User: The target is a DUF7054 domain-containing protein from Pentapetalae.

Target sequence: MGGFVSTPSTLQQPIETTNDSLRPSKLLFNVTIHNSLGTIKVLMLPEDNVRDLIKAVLVIYDKGKRRPLLRDTDPNCYHLHYSPYSLQSLKPNEKLKNLGSRNFFLCLKPRISSS

Starting minibinder: MSFEEEIFRVLSQYKGMSPRLKRENVRVARRIVERQMRRRGIRRPSRRRLYERAFAGTLAKILRRLPGYPAALAFEYARRGADAIIRRAA

Expert: All structures and outcomes here are model predictions, so experiments might show something different.

User: Is binding to the target enhanced by the binder mutation P70L?

Expert: No, predicted binding is diminished. P70 sits in a binder loop and rests against the target's H34, P84 and F105. With leucine, the binder has no reliable placement. Proline's compact ring probably both fits this patch and stiffens the loop. The starting design remains the incumbent, the best so far.

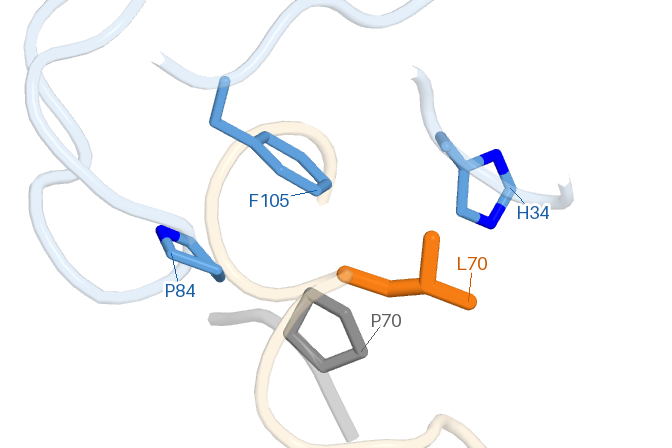
P70L beside target H34, P84 and F105, with the old side chain gray, the new one orange and target residues blue. These views use one predicted model apiece and draw its polar contacts as dashes; the description keeps to bonds found in a majority of the models.

User: Should P70T be avoided?

Expert: Yes, predicted binding drops, and how the binder docks becomes uncertain. Threonine is smaller than leucine, so excess bulk is unlikely to explain both results. Each mutation removes the proline ring, which may be what matters.

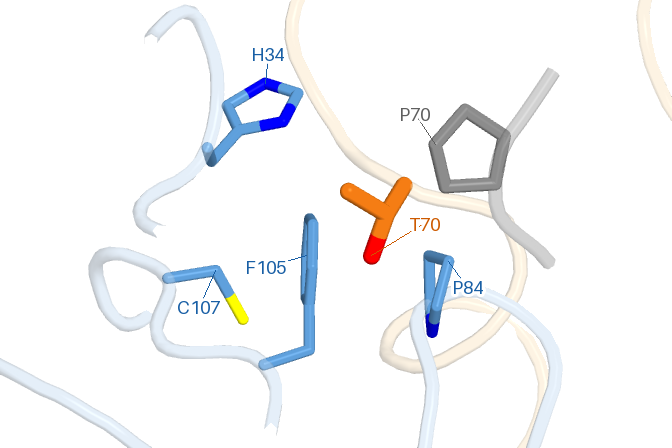
P70T with target H34, P84, F105 and C107.

User: If F75D were made, would binding suffer?

Expert: Yes, it is predicted to suffer. F75, on the binder's fourth helix, lies against target L87, and the aspartate variant finds no convincing position. A short, charged side chain is probably a poor partner for that hydrophobic leucine.

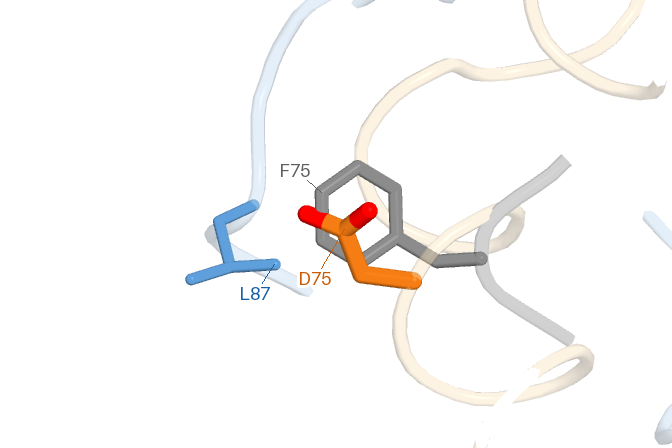
F75D beside target L87.

User: Say we engineer L73F into the binder. Gain, loss, or no real change?

Expert: A predicted loss. L73, also on the binder's fourth helix, fits against target H34 and C107. Phenylalanine leaves the docking unresolved. It is still hydrophobic, so the trouble may be the size and shape of its rigid ring.

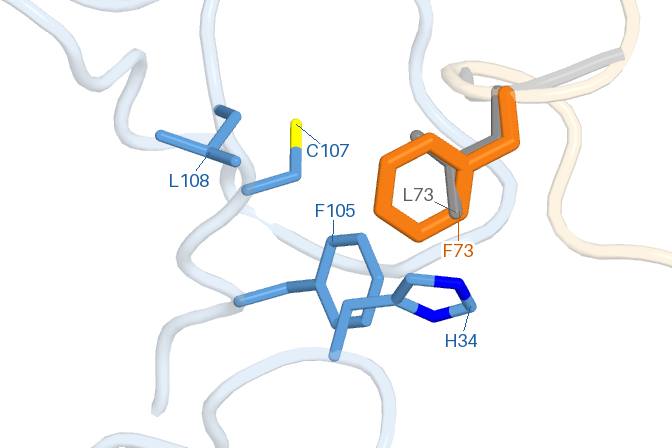
L73F laid onto the earlier design's pose, with target H34, F105, C107 and L108.

User: Sort R31I into one of three bins: stronger binder, weaker binder, or no change.

Expert: Weaker binder, as modelled. R31 reaches from the binder's second helix to hydrogen-bond with target Q88. Isoleucine's side chain cannot make that bond, which may be why the variant cannot be placed with confidence.

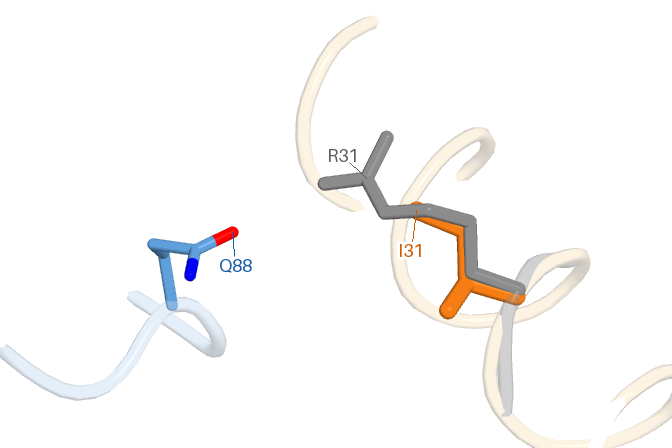
R31I laid onto the earlier design's pose, with target Q88.

User: Would N25Q tighten or loosen the grip on the target?

Expert: Loosen it, by prediction. N25, on the binder's second helix, hydrogen-bonds to the backbone of target Y85 and L87 and also nestles against L87. With glutamine, no dependable arrangement emerges. The amide survives, but an extra carbon probably puts it out of register with that backbone.

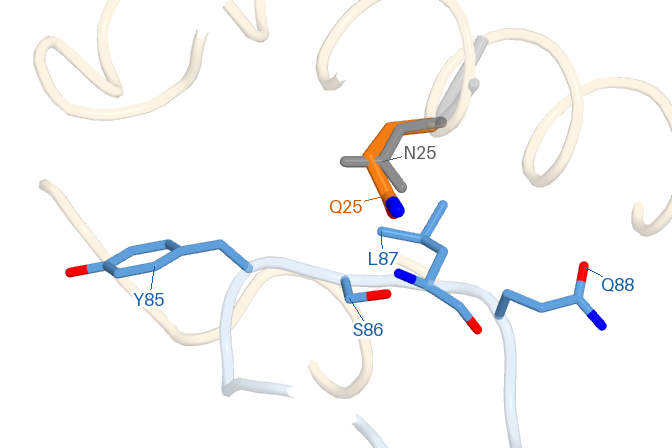
N25Q laid onto the earlier design's pose, with target Y85, S86, L87 and Q88.

User: Is binding enhanced by N25V?

Expert: No, it is predicted to be diminished, and the binder's position is in doubt. Valine is near asparagine in size but has no polar group, so losing the hydrogen bonds to the target's loop is the likely cost.

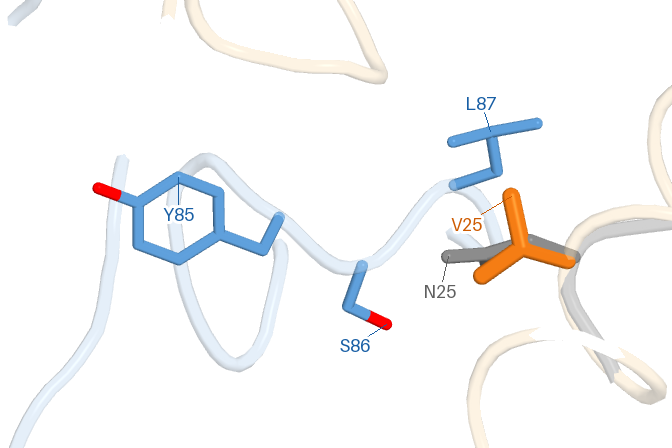
N25V laid onto the earlier design's pose, with target Y85, S86 and L87.

User: Should N25I be avoided?

Expert: Yes, computed binding drops, again without a trustworthy docking. Isoleucine offers target L87 more hydrophobic surface, but apparently that cannot replace the hydrogen bonds. Together, these trials suggest that the position needs both asparagine's amide and its length.

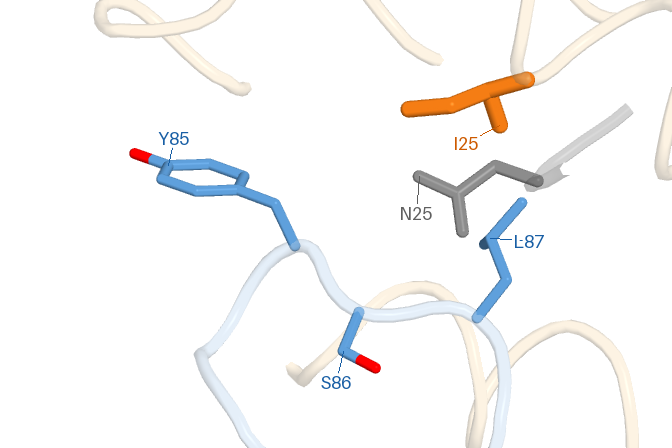
N25I with target Y85, S86 and L87.

User: If Y14E were made, would binding suffer?

Expert: No, it is expected to hold steady. Y14, in a binder loop, leans on target Y85, whereas glutamate only grazes it. That contact seems dispensable, perhaps because binder M17, L21 and A71 also meet Y85. With no gain, the starting design stays the incumbent.

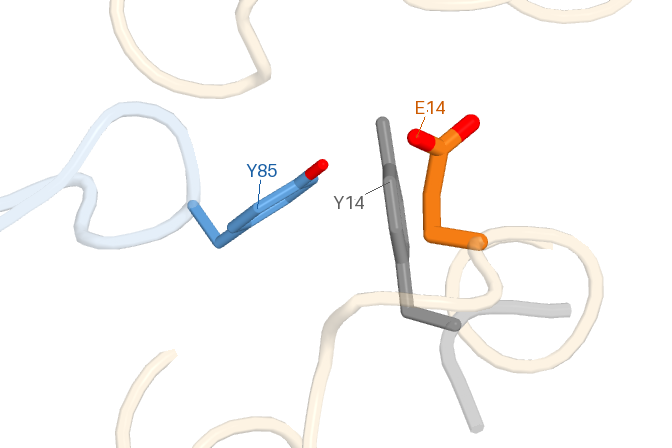
Y14E beside target Y85.

User: Say we introduce Y77L. Gain, loss, or no real change?

Expert: A predicted gain. Neither residue at this position on the binder's fourth helix keeps a steady contact with the target. Elsewhere, binder I32 now meets target L87, while binder A72 eases away from target H81. The effect may be indirect, and the contacts do not clearly explain it. The Y77L variant becomes the incumbent.

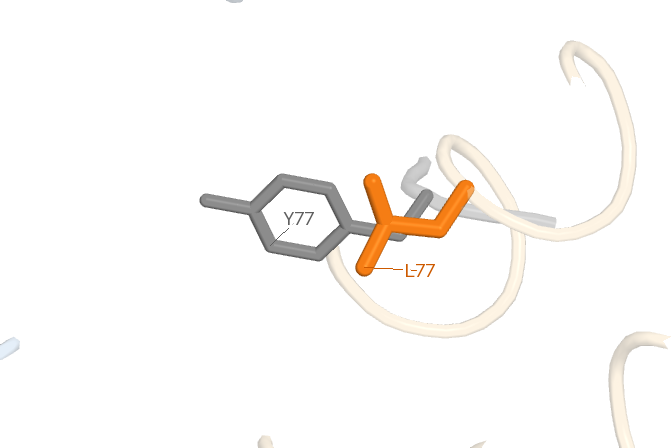
Y77L, with no target residue close enough to be drawn.

User: Where does G16W belong: stronger binder, weaker binder, or no change?

Expert: A much weaker binder than the new incumbent, by prediction. G16, in a binder loop, just brushes target Y85, and with tryptophan the complex has no well-defined arrangement. The large ring may not fit, or the loop may need a backbone shape that glycine adopts easily.

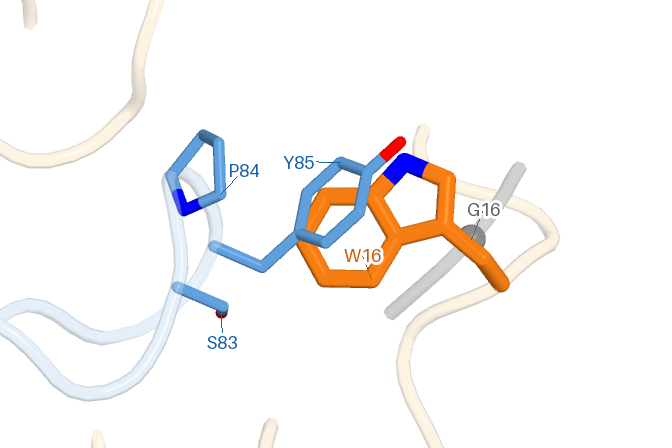
G16W laid onto the earlier design's pose, with target S83, P84 and Y85.

User: Would A72E tighten or loosen the grip?

Expert: Loosen it greatly, as modelled. A72, on the binder's fourth helix, lightly touches target H81 and L87. The glutamate variant cannot be reliably placed, probably because a long, charged side chain is hard to accommodate there. A light contact need not mean spare room.

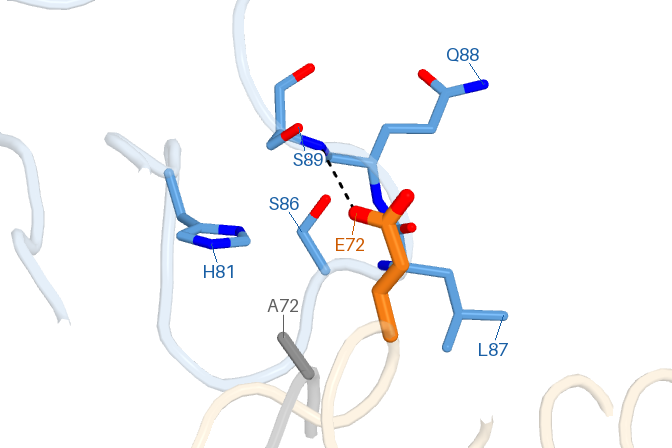
A72E with target H81, S86, L87, Q88 and S89.

User: Is binding enhanced by R80Y?

Expert: No, predicted binding is diminished. R80, on the binder's fourth helix, skims target P110 and R111, while tyrosine skims only P110. Binder V28 gains packing against target Q88, as does binder A72 against target H81, so the contacts do not readily explain the loss.

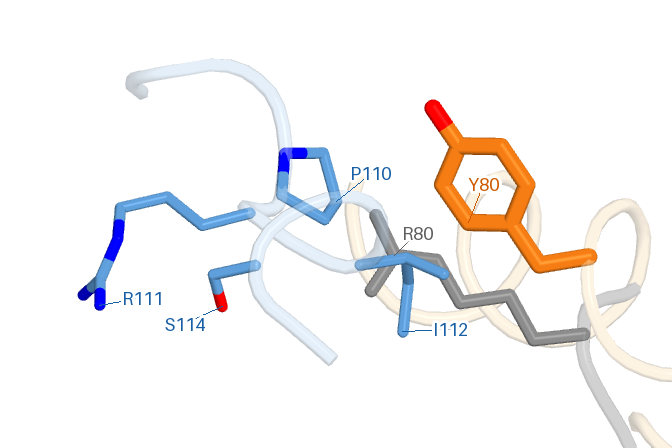
R80Y with target P110, R111, I112 and S114.

User: Should I32L be avoided?

Expert: No, it boosts predicted binding. Both side chains reach from the binder's second helix to target L87. Leucine's different branching may fit better, and it generally favors helices more, but the unchanged contacts leave the cause open. The incumbent is now Y77L+I32L.

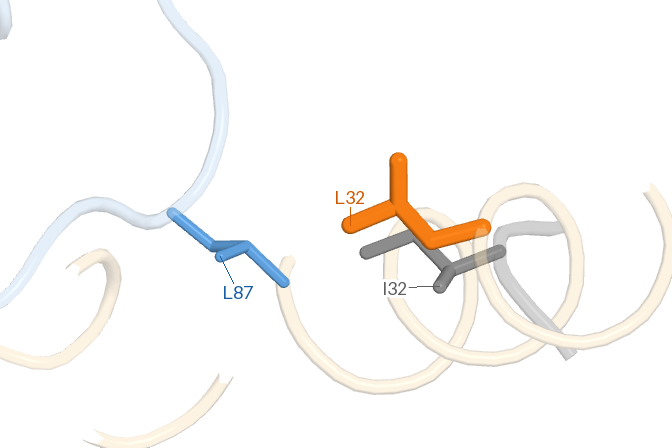
I32L beside target L87.

User: If E76D were made, would binding suffer?

Expert: No, it is actually predicted to improve. E76, on the binder's fourth helix, rests on target P110. Aspartate keeps that contact, adds packing against target I112, and hydrogen-bonds to the backbone of target R111 and I112. Binder L32 also gains target I112 and S113, and binder F55, on the third helix, meets I112. The shorter side chain seems to hold the target's tail where these hydrophobic residues can reach it. Y77L+I32L+E76D becomes the incumbent.

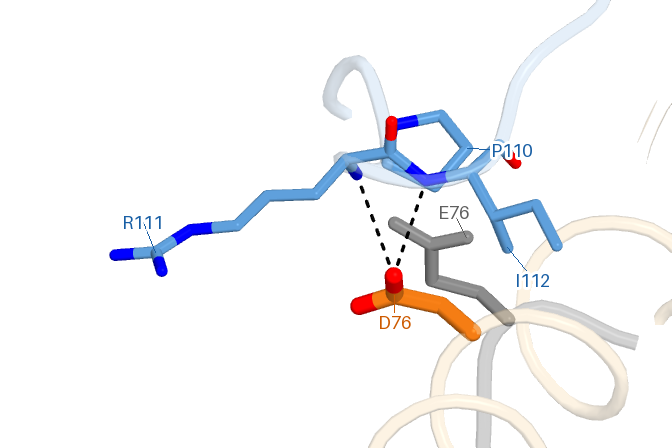
E76D with target P110, R111 and I112.

User: Say we engineer in L73V. Gain, loss, or no real change?

Expert: A large predicted loss. Valine keeps leucine's contacts with target H34 and C107 and adds F105, while binder Y69 gains H34. However, binder L32 loses target I112 and S113, and binder F55 loses I112. The shorter side chain may shift the binder at the tail's expense. Since phenylalanine also fares poorly, leucine's particular shape appears to matter.

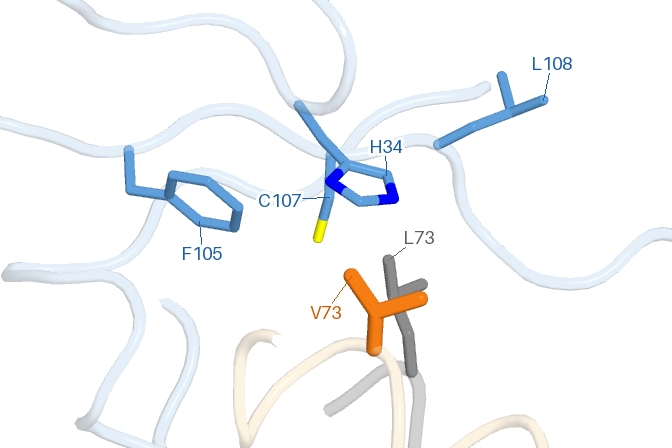
L73V with target H34, F105, C107 and L108.

User: How would you sort F75E: stronger binder, weaker binder, or no change?

Expert: A far weaker binder, as computed. Phenylalanine covers target L87, but glutamate makes no lasting target contact, and the binder docks differently. As with aspartate, a charge seems unable to stand in for hydrophobic packing.

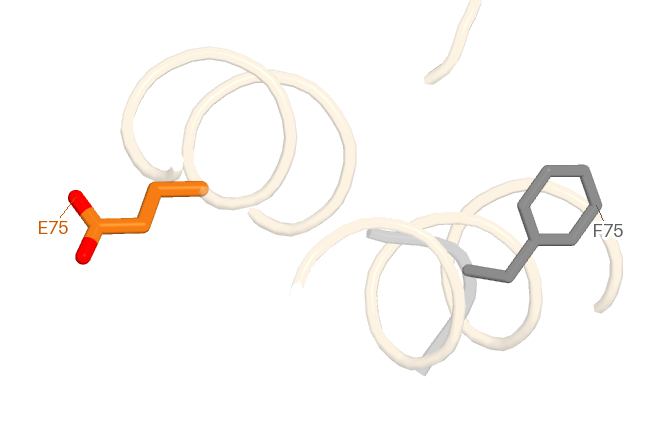
F75E with the old binder laid onto the new pose and no target residue close enough to be drawn.

User: Would P70A tighten or loosen the grip?

Expert: Loosen it, by prediction. Alanine keeps proline's contacts with target P84 and F105 but loses H34. Binder L32 and F55 also let go of the target's tail. With leucine, threonine and alanine all falling short, the ring's shape and rigidity look important.

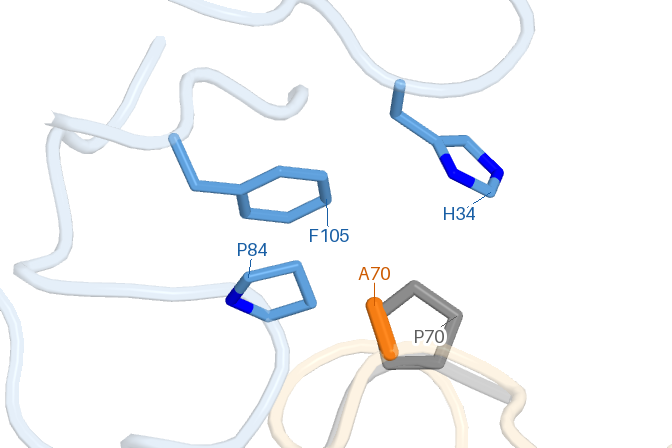
P70A with target H34, P84 and F105.

User: Which design comes out best overall?

Expert: Y77L+I32L+E76D, which is predicted to bind far better than the start and has a confidently modelled interface.

Final sequence: MSFEEEIFRVLSQYKGMSPRLKRENVRVARRLVERQMRRRGIRRPSRRRLYERAFAGTLAKILRRLPGYPAALAFDLARRGADAIIRRAA

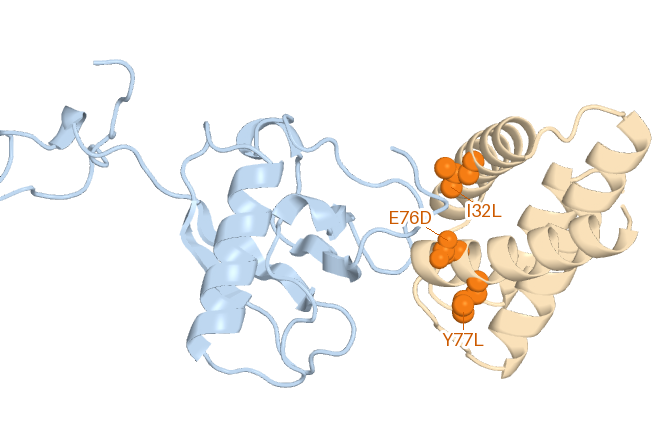
The whole final complex, with the target pale blue, the binder pale orange and the side chains of Y77L+I32L+E76D as orange spheres.

User: What does this target want from a binder?

Expert: The predictions favor a mix of hydrophobic packing and precise hydrogen bonds along the target's loop from P84 to Q88. Binder M17, L21 and A71 cover target Y85, while binder V28, L32 and F75 surround target L87. Binder N25 bonds to the loop's backbone, R31 bonds to target Q88, and A71 pairs backbone to backbone with target P84. At the neighboring target patch of H34, F105 and C107, they favor proline at binder position 70 and leucine at 73.

They also favor holding the target's tail. A short acid at binder position 76 bonds to its backbone, and binder L32 and F55 cover target I112. In the final design, binder R35 and R39 bond to the backbone of target S113 and R111, respectively, and binder R79 lies against target I112 and the like-charged R111, though no trial tests these arginines. Leucine is preferred to tyrosine at binder position 77 despite making no steady contact, and position 14 tolerates glutamate.

On the binder, the predictions disfavor acids at 72 and 75, tryptophan at 16, isoleucine at 31, tyrosine at 80, and every replacement tried for N25, P70 and L73. Side-chain length deserves as much care as chemistry: one carbon more at 25 weakens predicted binding, while one fewer at 76 strengthens it.